# Minibinder design against a GrpB family protein

## The starting design and how it sits

The starting design is a 74-residue minibinder against a GrpB family protein from Actinomycetes.

Target sequence: MSLEVVAWSPDWAVRFEEVAEVLRGAVADIPGARVEHVGSTSVPGLAAKPILDIDVIVEREHVPEAVGALERVGYVHRGDLGVADREAFHAPDTAPRRHVYVCVAGTMNVRNHLAVRDVLRRDEGLREAYADVKRALADDPAMDMDVYLAGKSAVVQEVLRASGEFTDDELLAIHRLNDPSA

Starting binder sequence: MKNIDIELLSVRAEGPVIRMRFRLPDGREAEVEVGAGYTFEVDLEDPEVAEFVAEHVDHALDAIEEGLKPPHSR

Here is the predicted structure of the unmutated complex.
Amino acid sequence: MSLEVVAWSPDWAVRFEEVAEVLRGAVADIPGARVEHVGSTSVPGLAAKPILDIDVIVEREHVPEAVGALERVGYVHRGDLGVADREAFHAPDTAPRRHVYVCVAGTMNVRNHLAVRDVLRRDEGLREAYADVKRALADDPAMDMDVYLAGKSAVVQEVLRASGEFTDDELLAIHRLNDPSA
Amino acid sequence: MKNIDIELLSVRAEGPVIRMRFRLPDGREAEVEVGAGYTFEVDLEDPEVAEFVAEHVDHALDAIEEGLKPPHSR
């Protein structure tokens, strides 16, 4: 299965707000819950596959309640699917196609998602560098996937460093998680 | 639609593909090869199981695309 990367569409922001209205309503009684648009579709000017990425961010003690809330509005819980601190769901429809996760506030995954989004939203140079690396690595159908993943990890490190939100130890930890040679 | 018990066992980059392995509900293992452009096919007899495996692959690729490798990626 594959969707082509297309130019960023303002429609993605509109569709996000429609989905977010439902999700925010579902988690309205959960203290501190947030619904965030993340991933490449959340960055104006950044080409992306037209699949929205949406994080429902809650404190760890509220994860079960958030899962139940999403189930009441038609999402089917799939578990973490091998990614710690991130509960995945099957969406009730494809309008828009979307990945919705319940995530634990303050964890590295959430901090990573928000930092990458926020830096790429504000820094055209890094946004262009990010896009160039992905395009150059993906344009070769015989591309070695180890090389692709390593190149992508490197530009993500630059973006995370630019956020100013991570210590050197945290950047190293993220690098180790994303290192295809490890 | 109900959950099917499928477990992602590993994610490995092997030359021009990402190879993902799964444990199926009957205890057997399945492999999915993901090529350029994140294209893949799930060749399983039971279409409902195939759909769940495809969904798992899709979510794993989403993590990889966002720089969050699954913990079994060695």

All structures and outcomes here come from prediction rather than measurement.

The binder's helix runs past target Arg78, His90, His99 and Tyr101 toward target Lys134 and Lys152, presenting several acidic side chains. Binder Ala13, Gly15 and Ile18 gather around target Met145, while the binder loop from Ala36 to Phe40 meets the target's Lys49 and N-terminus.

Each trial makes substitutions in the reference, the best binder so far, and is compared with it. Residues belong to the binder unless marked as the target's.

## The loop and the acidic helix face

In trial 1, tryptophan in place of Phe40 appears to have no effect on predicted binding. This loop position keeps its backbone hydrogen bond to target Met1, and the larger ring adds packing there without evident benefit. Phe40 stays.

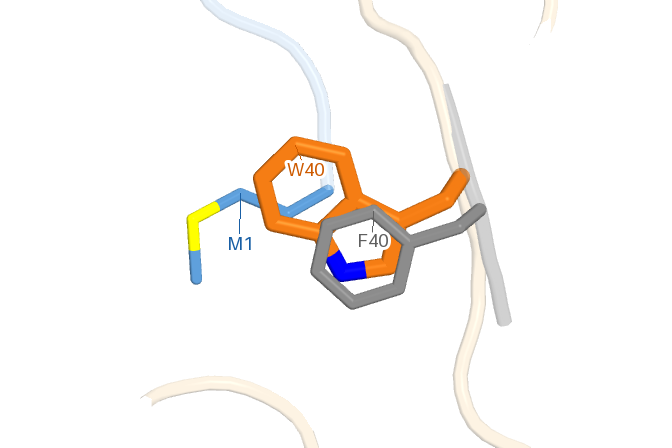
Tryptophan in place of Phe40 beside target Met1, with the old side chain gray, the new one orange and target residues blue. Here and below, any dashes link polar atoms that lie close in one sampled model; the description keeps to bonds found in a majority of the models.

Trial 2 puts lysine in place of Asp58, and affinity is predicted to fall sharply. Asp58, on the helix, hydrogen-bonds to target His99, whereas the variant cannot be placed reliably and is dropped. A positive charge may be unwelcome so near target Arg97.

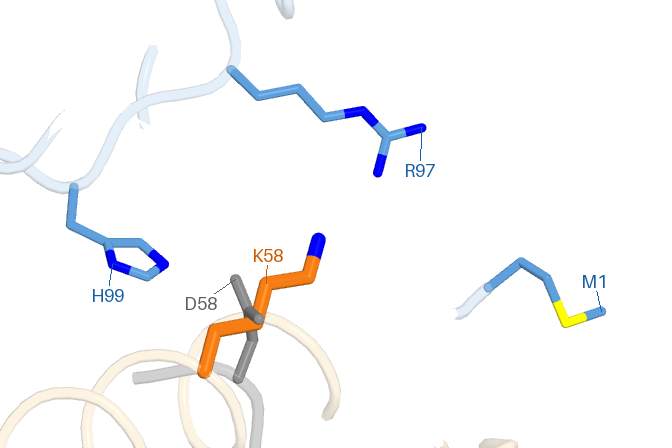
Lysine in place of Asp58, with target Met1, Arg97 and His99.

With arginine in place of both Glu55 and Glu65 and glutamate in place of Asp62, computed binding in trial 3 comes out far weaker than for the reference. The original helix residues form salt bridges: Glu55 with target Arg78, Asp62 with target Arg86 and Glu65 with target Lys134. The variant has no dependable binding mode. The charge reversals are plausible causes, though neither is isolated.

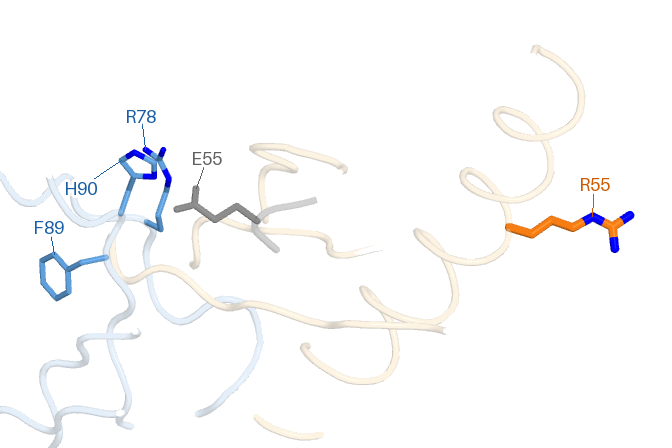
Arginine in place of Glu55, overlaid on the earlier design's pose, with target Arg78, Phe89 and His90.

## The loops around the rim

Should glutamine be put in place of Lys2, as in trial 4, recognition of the target is expected to continue unaltered. Lys2 only grazes target Arg78 and glutamine finds no lasting partner, so little seems to be at stake here.

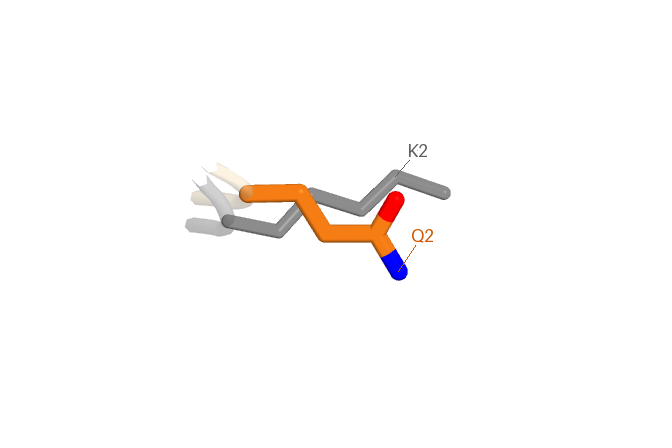
Glutamine in place of Lys2, with no target residue near enough to draw.

Following trial 5's aspartate in place of Asn3, serine in place of Pro16 and isoleucine in place of Ala63, the target is predicted to be bound about as well as by the reference. Position 3 loses its hydrogen bonds to target His77 and Arg78. Ser16 and Ile63 turn glancing contacts into packing against target Ala142 and Val83, respectively. Gains and losses may cancel, and the starting design remains the reference.

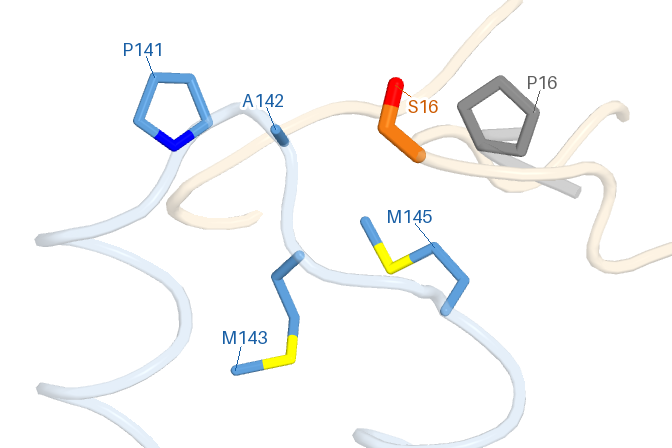
Serine in place of Pro16, with target Pro141, Ala142, Met143 and Met145.

In trial 6, aspartate in place of Gly37 appears to improve modelled binding. Glycine offers only a backbone hydrogen bond to target Lys49. Aspartate rests against target Val5 and Ala138, while the Tyr38 backbone takes over that bond and the Phe40 backbone gains one to target Ser2. No salt bridge appears, so the benefit may lie in how the loop settles. This variant becomes the reference.

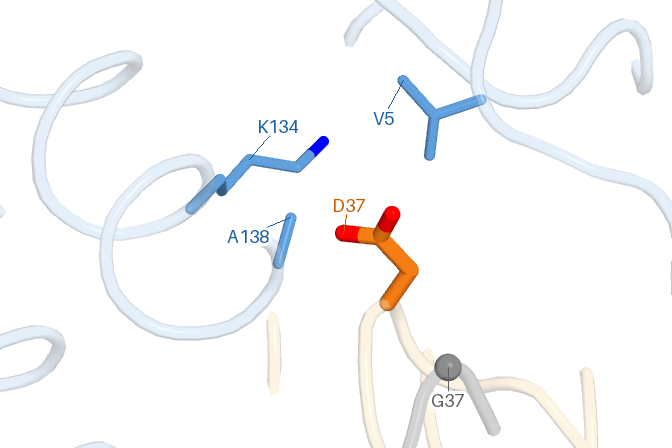
Aspartate in place of Gly37, with target Val5, Lys134 and Ala138.

Trial 7 combines leucine in place of Ala13, serine in place of both Asp37 and Leu68, and methionine in place of Glu41; affinity is expected to decrease. Leu13 extends the strand's packing from target Met145 to target Asp146 and Leu149, and position 41 stays peripheral. However, Ser37 gives up the packing on target Val5 and Ala138, and Ser68 loses packing on target Asn112 and a backbone bond to target Asn178. These losses may outweigh the gain.

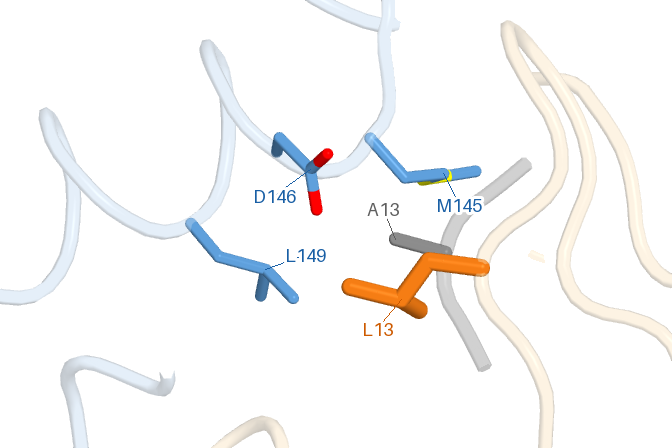
Leucine in place of Ala13, with target Met145, Asp146 and Leu149.

## The helix and its neighboring loops

With aspartate in place of both Pro16 and Glu51 and arginine in place of both Glu55 and Glu65, predicted binding in trial 8 comes out far weaker. In the reference, Pro16 lies against target Ala142 and Glu51 against target His90. Glu55 pairs with target Arg78, and Glu65 with target Lys134 and Lys152. No convincing complex emerges for the variant. It shares both arginines with trial 3, which suggests charge repulsion without proving it.

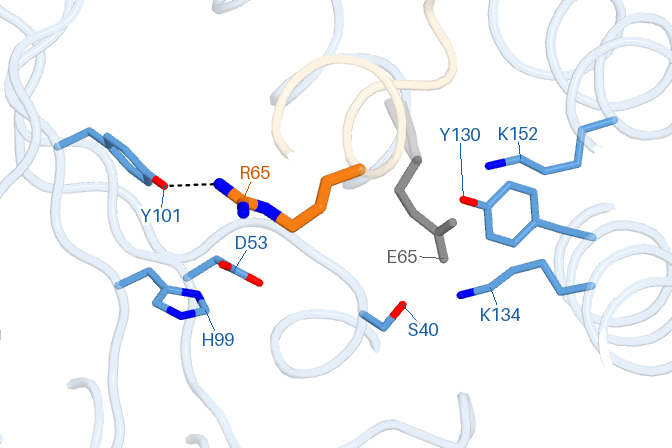
Arginine in place of Glu65, with target residues including Asp53, Lys134 and Lys152.

Should isoleucine be put in place of both Tyr38 and Glu65, and tryptophan in place of Val42, as in trial 9, recognition is predicted to deteriorate severely. The substitutions remove a ring that sits against target Leu137 and Tyr148, take away Glu65's charge, and add bulk where Val42 only brushes target Met1. The variant's placement is too uncertain to tell which matters most.

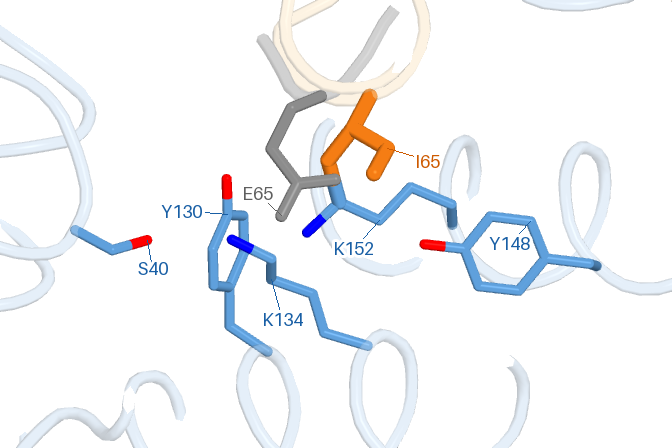
Isoleucine in place of Glu65, with target residues including Lys134, Tyr148 and Lys152.

Following trial 10's leucine in place of Ile4, phenylalanine in place of Tyr38, glutamate in place of Phe52 and isoleucine in place of Lys69, the target is expected to be bound worse than by the reference. Position 4 is marginal either way. Phe38 still lies against target Leu137 and Tyr148 but loses the backbone bond to target Lys49, and Ile69 trades target Leu177 and Asn178 for target Val83. Glu52 forfeits the ring's packing on target Arg78 and His90, one plausible cost among several.

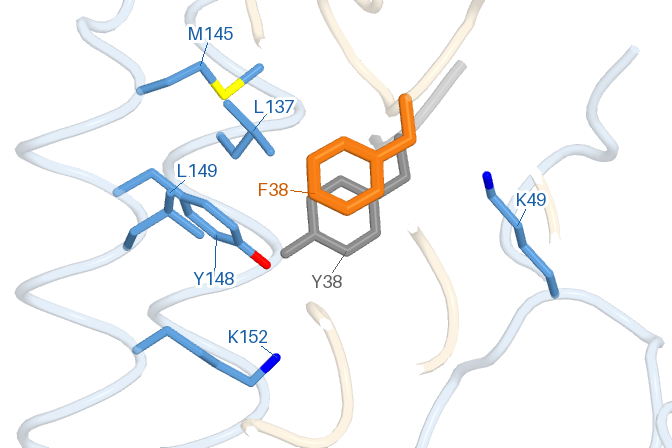
Phenylalanine in place of Tyr38, with target residues including Lys49, Leu137, Met145 and Tyr148.

## The strands and their connecting loop

In trial 11, glutamine in place of Ile6 with tryptophan in place of both Gly15 and Ile18 appears to impair predicted binding greatly. Ile6 hardly reaches the target, but Gly15 bonds backbone to backbone with target Met145, and Ile18 leans on that same residue. Two large rings may overcrowd this spot, though there is no trustworthy pose to confirm it.

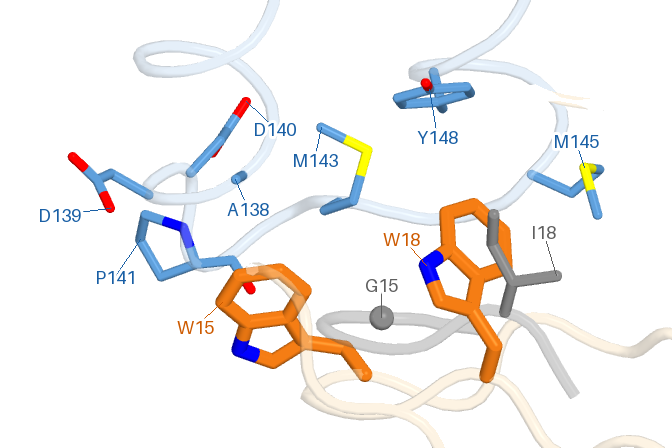
Tryptophan in place of Gly15 and Ile18, with target residues including Pro141, Met145 and Tyr148.

Trial 12 has arginine in place of Asn3, asparagine in place of Pro16, glutamate in place of Phe52 and glutamine in place of Gly67; affinity is predicted to drop steeply. Asn16 gains a hydrogen bond to the backbone of target Pro141, and Gln67 adds packing around target Val156. Arg3 loses hold of target Arg78, while Glu52 exchanges aromatic packing for a salt bridge to that arginine. Together with trial 10, this hints that an acid cannot replace the ring. The trial 6 design remains the reference.

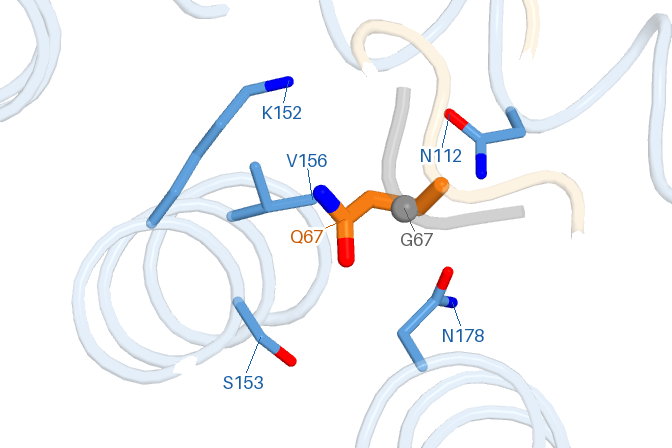
Glutamine in place of Gly67, with target residues including Ser153, Val156 and Asn178.

## The helix and the C-terminal tail

With leucine in place of Ile18, glutamate in place of Asp58 and glutamine in place of Glu66, computed binding in trial 13 comes out stronger than for the reference. Leu18 keeps the contact with target Met145, and Gln66 those with target Asn112 and His113. Glu58 adds a salt bridge to target Arg97 and a hydrogen bond to target His99. Its longer reach is a likely explanation, although it is not tested alone. All three substitutions are carried forward.

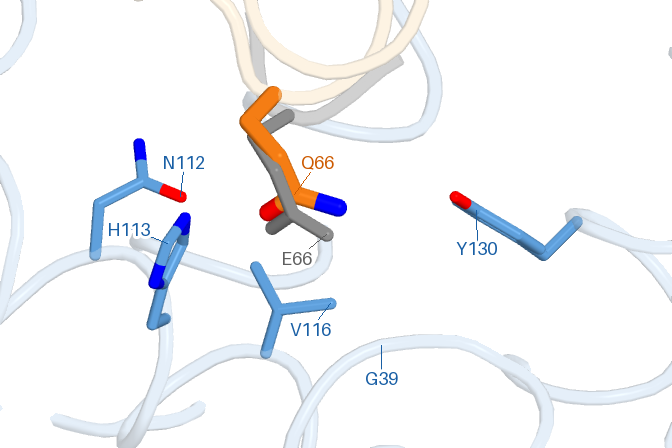
Glutamine in place of Glu66, with target residues including Asn112 and His113.

Should the binder carry leucine in place of Asp37, aspartate in place of Thr39, phenylalanine in place of Leu68 and arginine in place of Lys69, as in trial 14, recognition is expected to deteriorate greatly. Leu37 keeps its predecessor's contacts, and the tail gains packing around target Leu177 and Pro180. Asp39 has no stable partner, Tyr38 loses its bond to target Lys49, and Glu51 leaves target His90. The contacts do not readily explain so large a drop, and the variant is set aside.

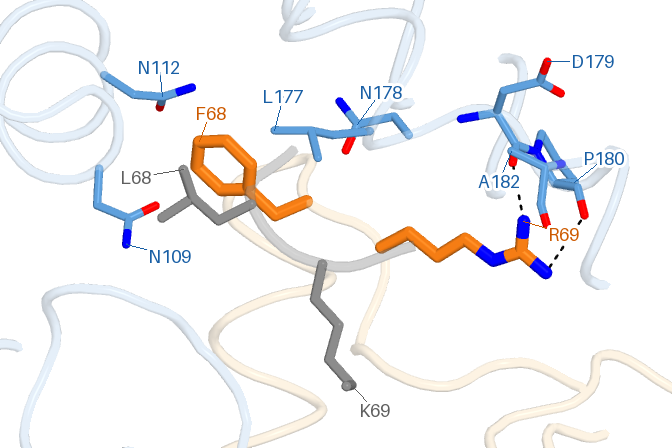
Phenylalanine in place of Leu68 and arginine in place of Lys69, with target residues including Asn109, Leu177, Asn178 and Pro180.

Following trial 15's leucine in place of Ile4, alanine in place of Val11, aspartate in place of Glu65 and serine in place of Gln66, the target is predicted to be bound better. Leu4 and Ala11 make no persistent target contact. Asp65 keeps the salt bridge to target Lys152 but loses that to target Lys134, and Ser66 replaces packing on target His113 with a hydrogen bond. Shorter polar side chains may suit this end of the helix, but no substitution is isolated. All four enter the reference.

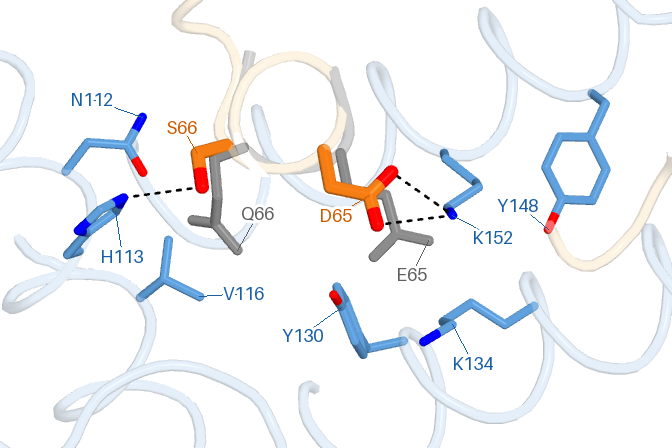
Serine in place of Gln66 and aspartate in place of Glu65, with target residues including Asn112, His113, Lys134 and Lys152.

In trial 16, valine in place of Glu55 appears to impair modelled binding. Valine still touches target His90 but can neither hydrogen-bond to it nor pair with target Arg78. New hydrogen bonds from Glu51 and His59 apparently fail to compensate, and Glu55 stays.

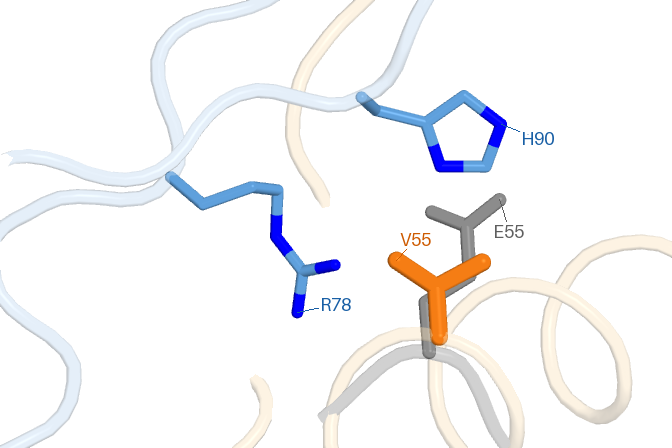
Valine in place of Glu55, with target Arg78 and His90.

## The whole interface

The best design is that of trial 15, predicted to bind far better than the start. It carries Leu4, Ala11, Leu18, Asp37, Glu58, Asp65 and Ser66.

Final binder sequence: MKNLDIELLSARAEGPVLRMRFRLPDGREAEVEVGADYTFEVDLEDPEVAEFVAEHVEHALDAIDSGLKPPHSR

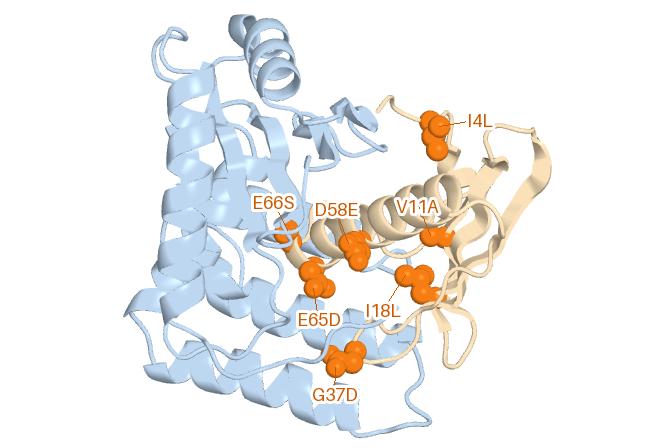
The final complex, with the target pale blue, the binder pale orange and side chains that differ from the start as orange spheres.

The predictions favor a helix whose acids meet the target's basic residues: glutamate at 55 for target Arg78, glutamate at 58 for target Arg97, and an acid at 65 for target Lys152. The favored helix also keeps Phe52 against target Arg78 and His90, His59 and Asp62 at target His99 and Tyr101, and a small polar residue at 66 beside target His113. In the loop they favor aspartate at 37, with Tyr38 retained. Around target Met145, they favor keeping Gly15 and an aliphatic residue at 18.

They disfavor lysine at 58 and valine at 55. On the less certain evidence of combined substitutions, they also disfavor arginine at 55 and 65, glutamate at 52, and tryptophan at 15 and 18.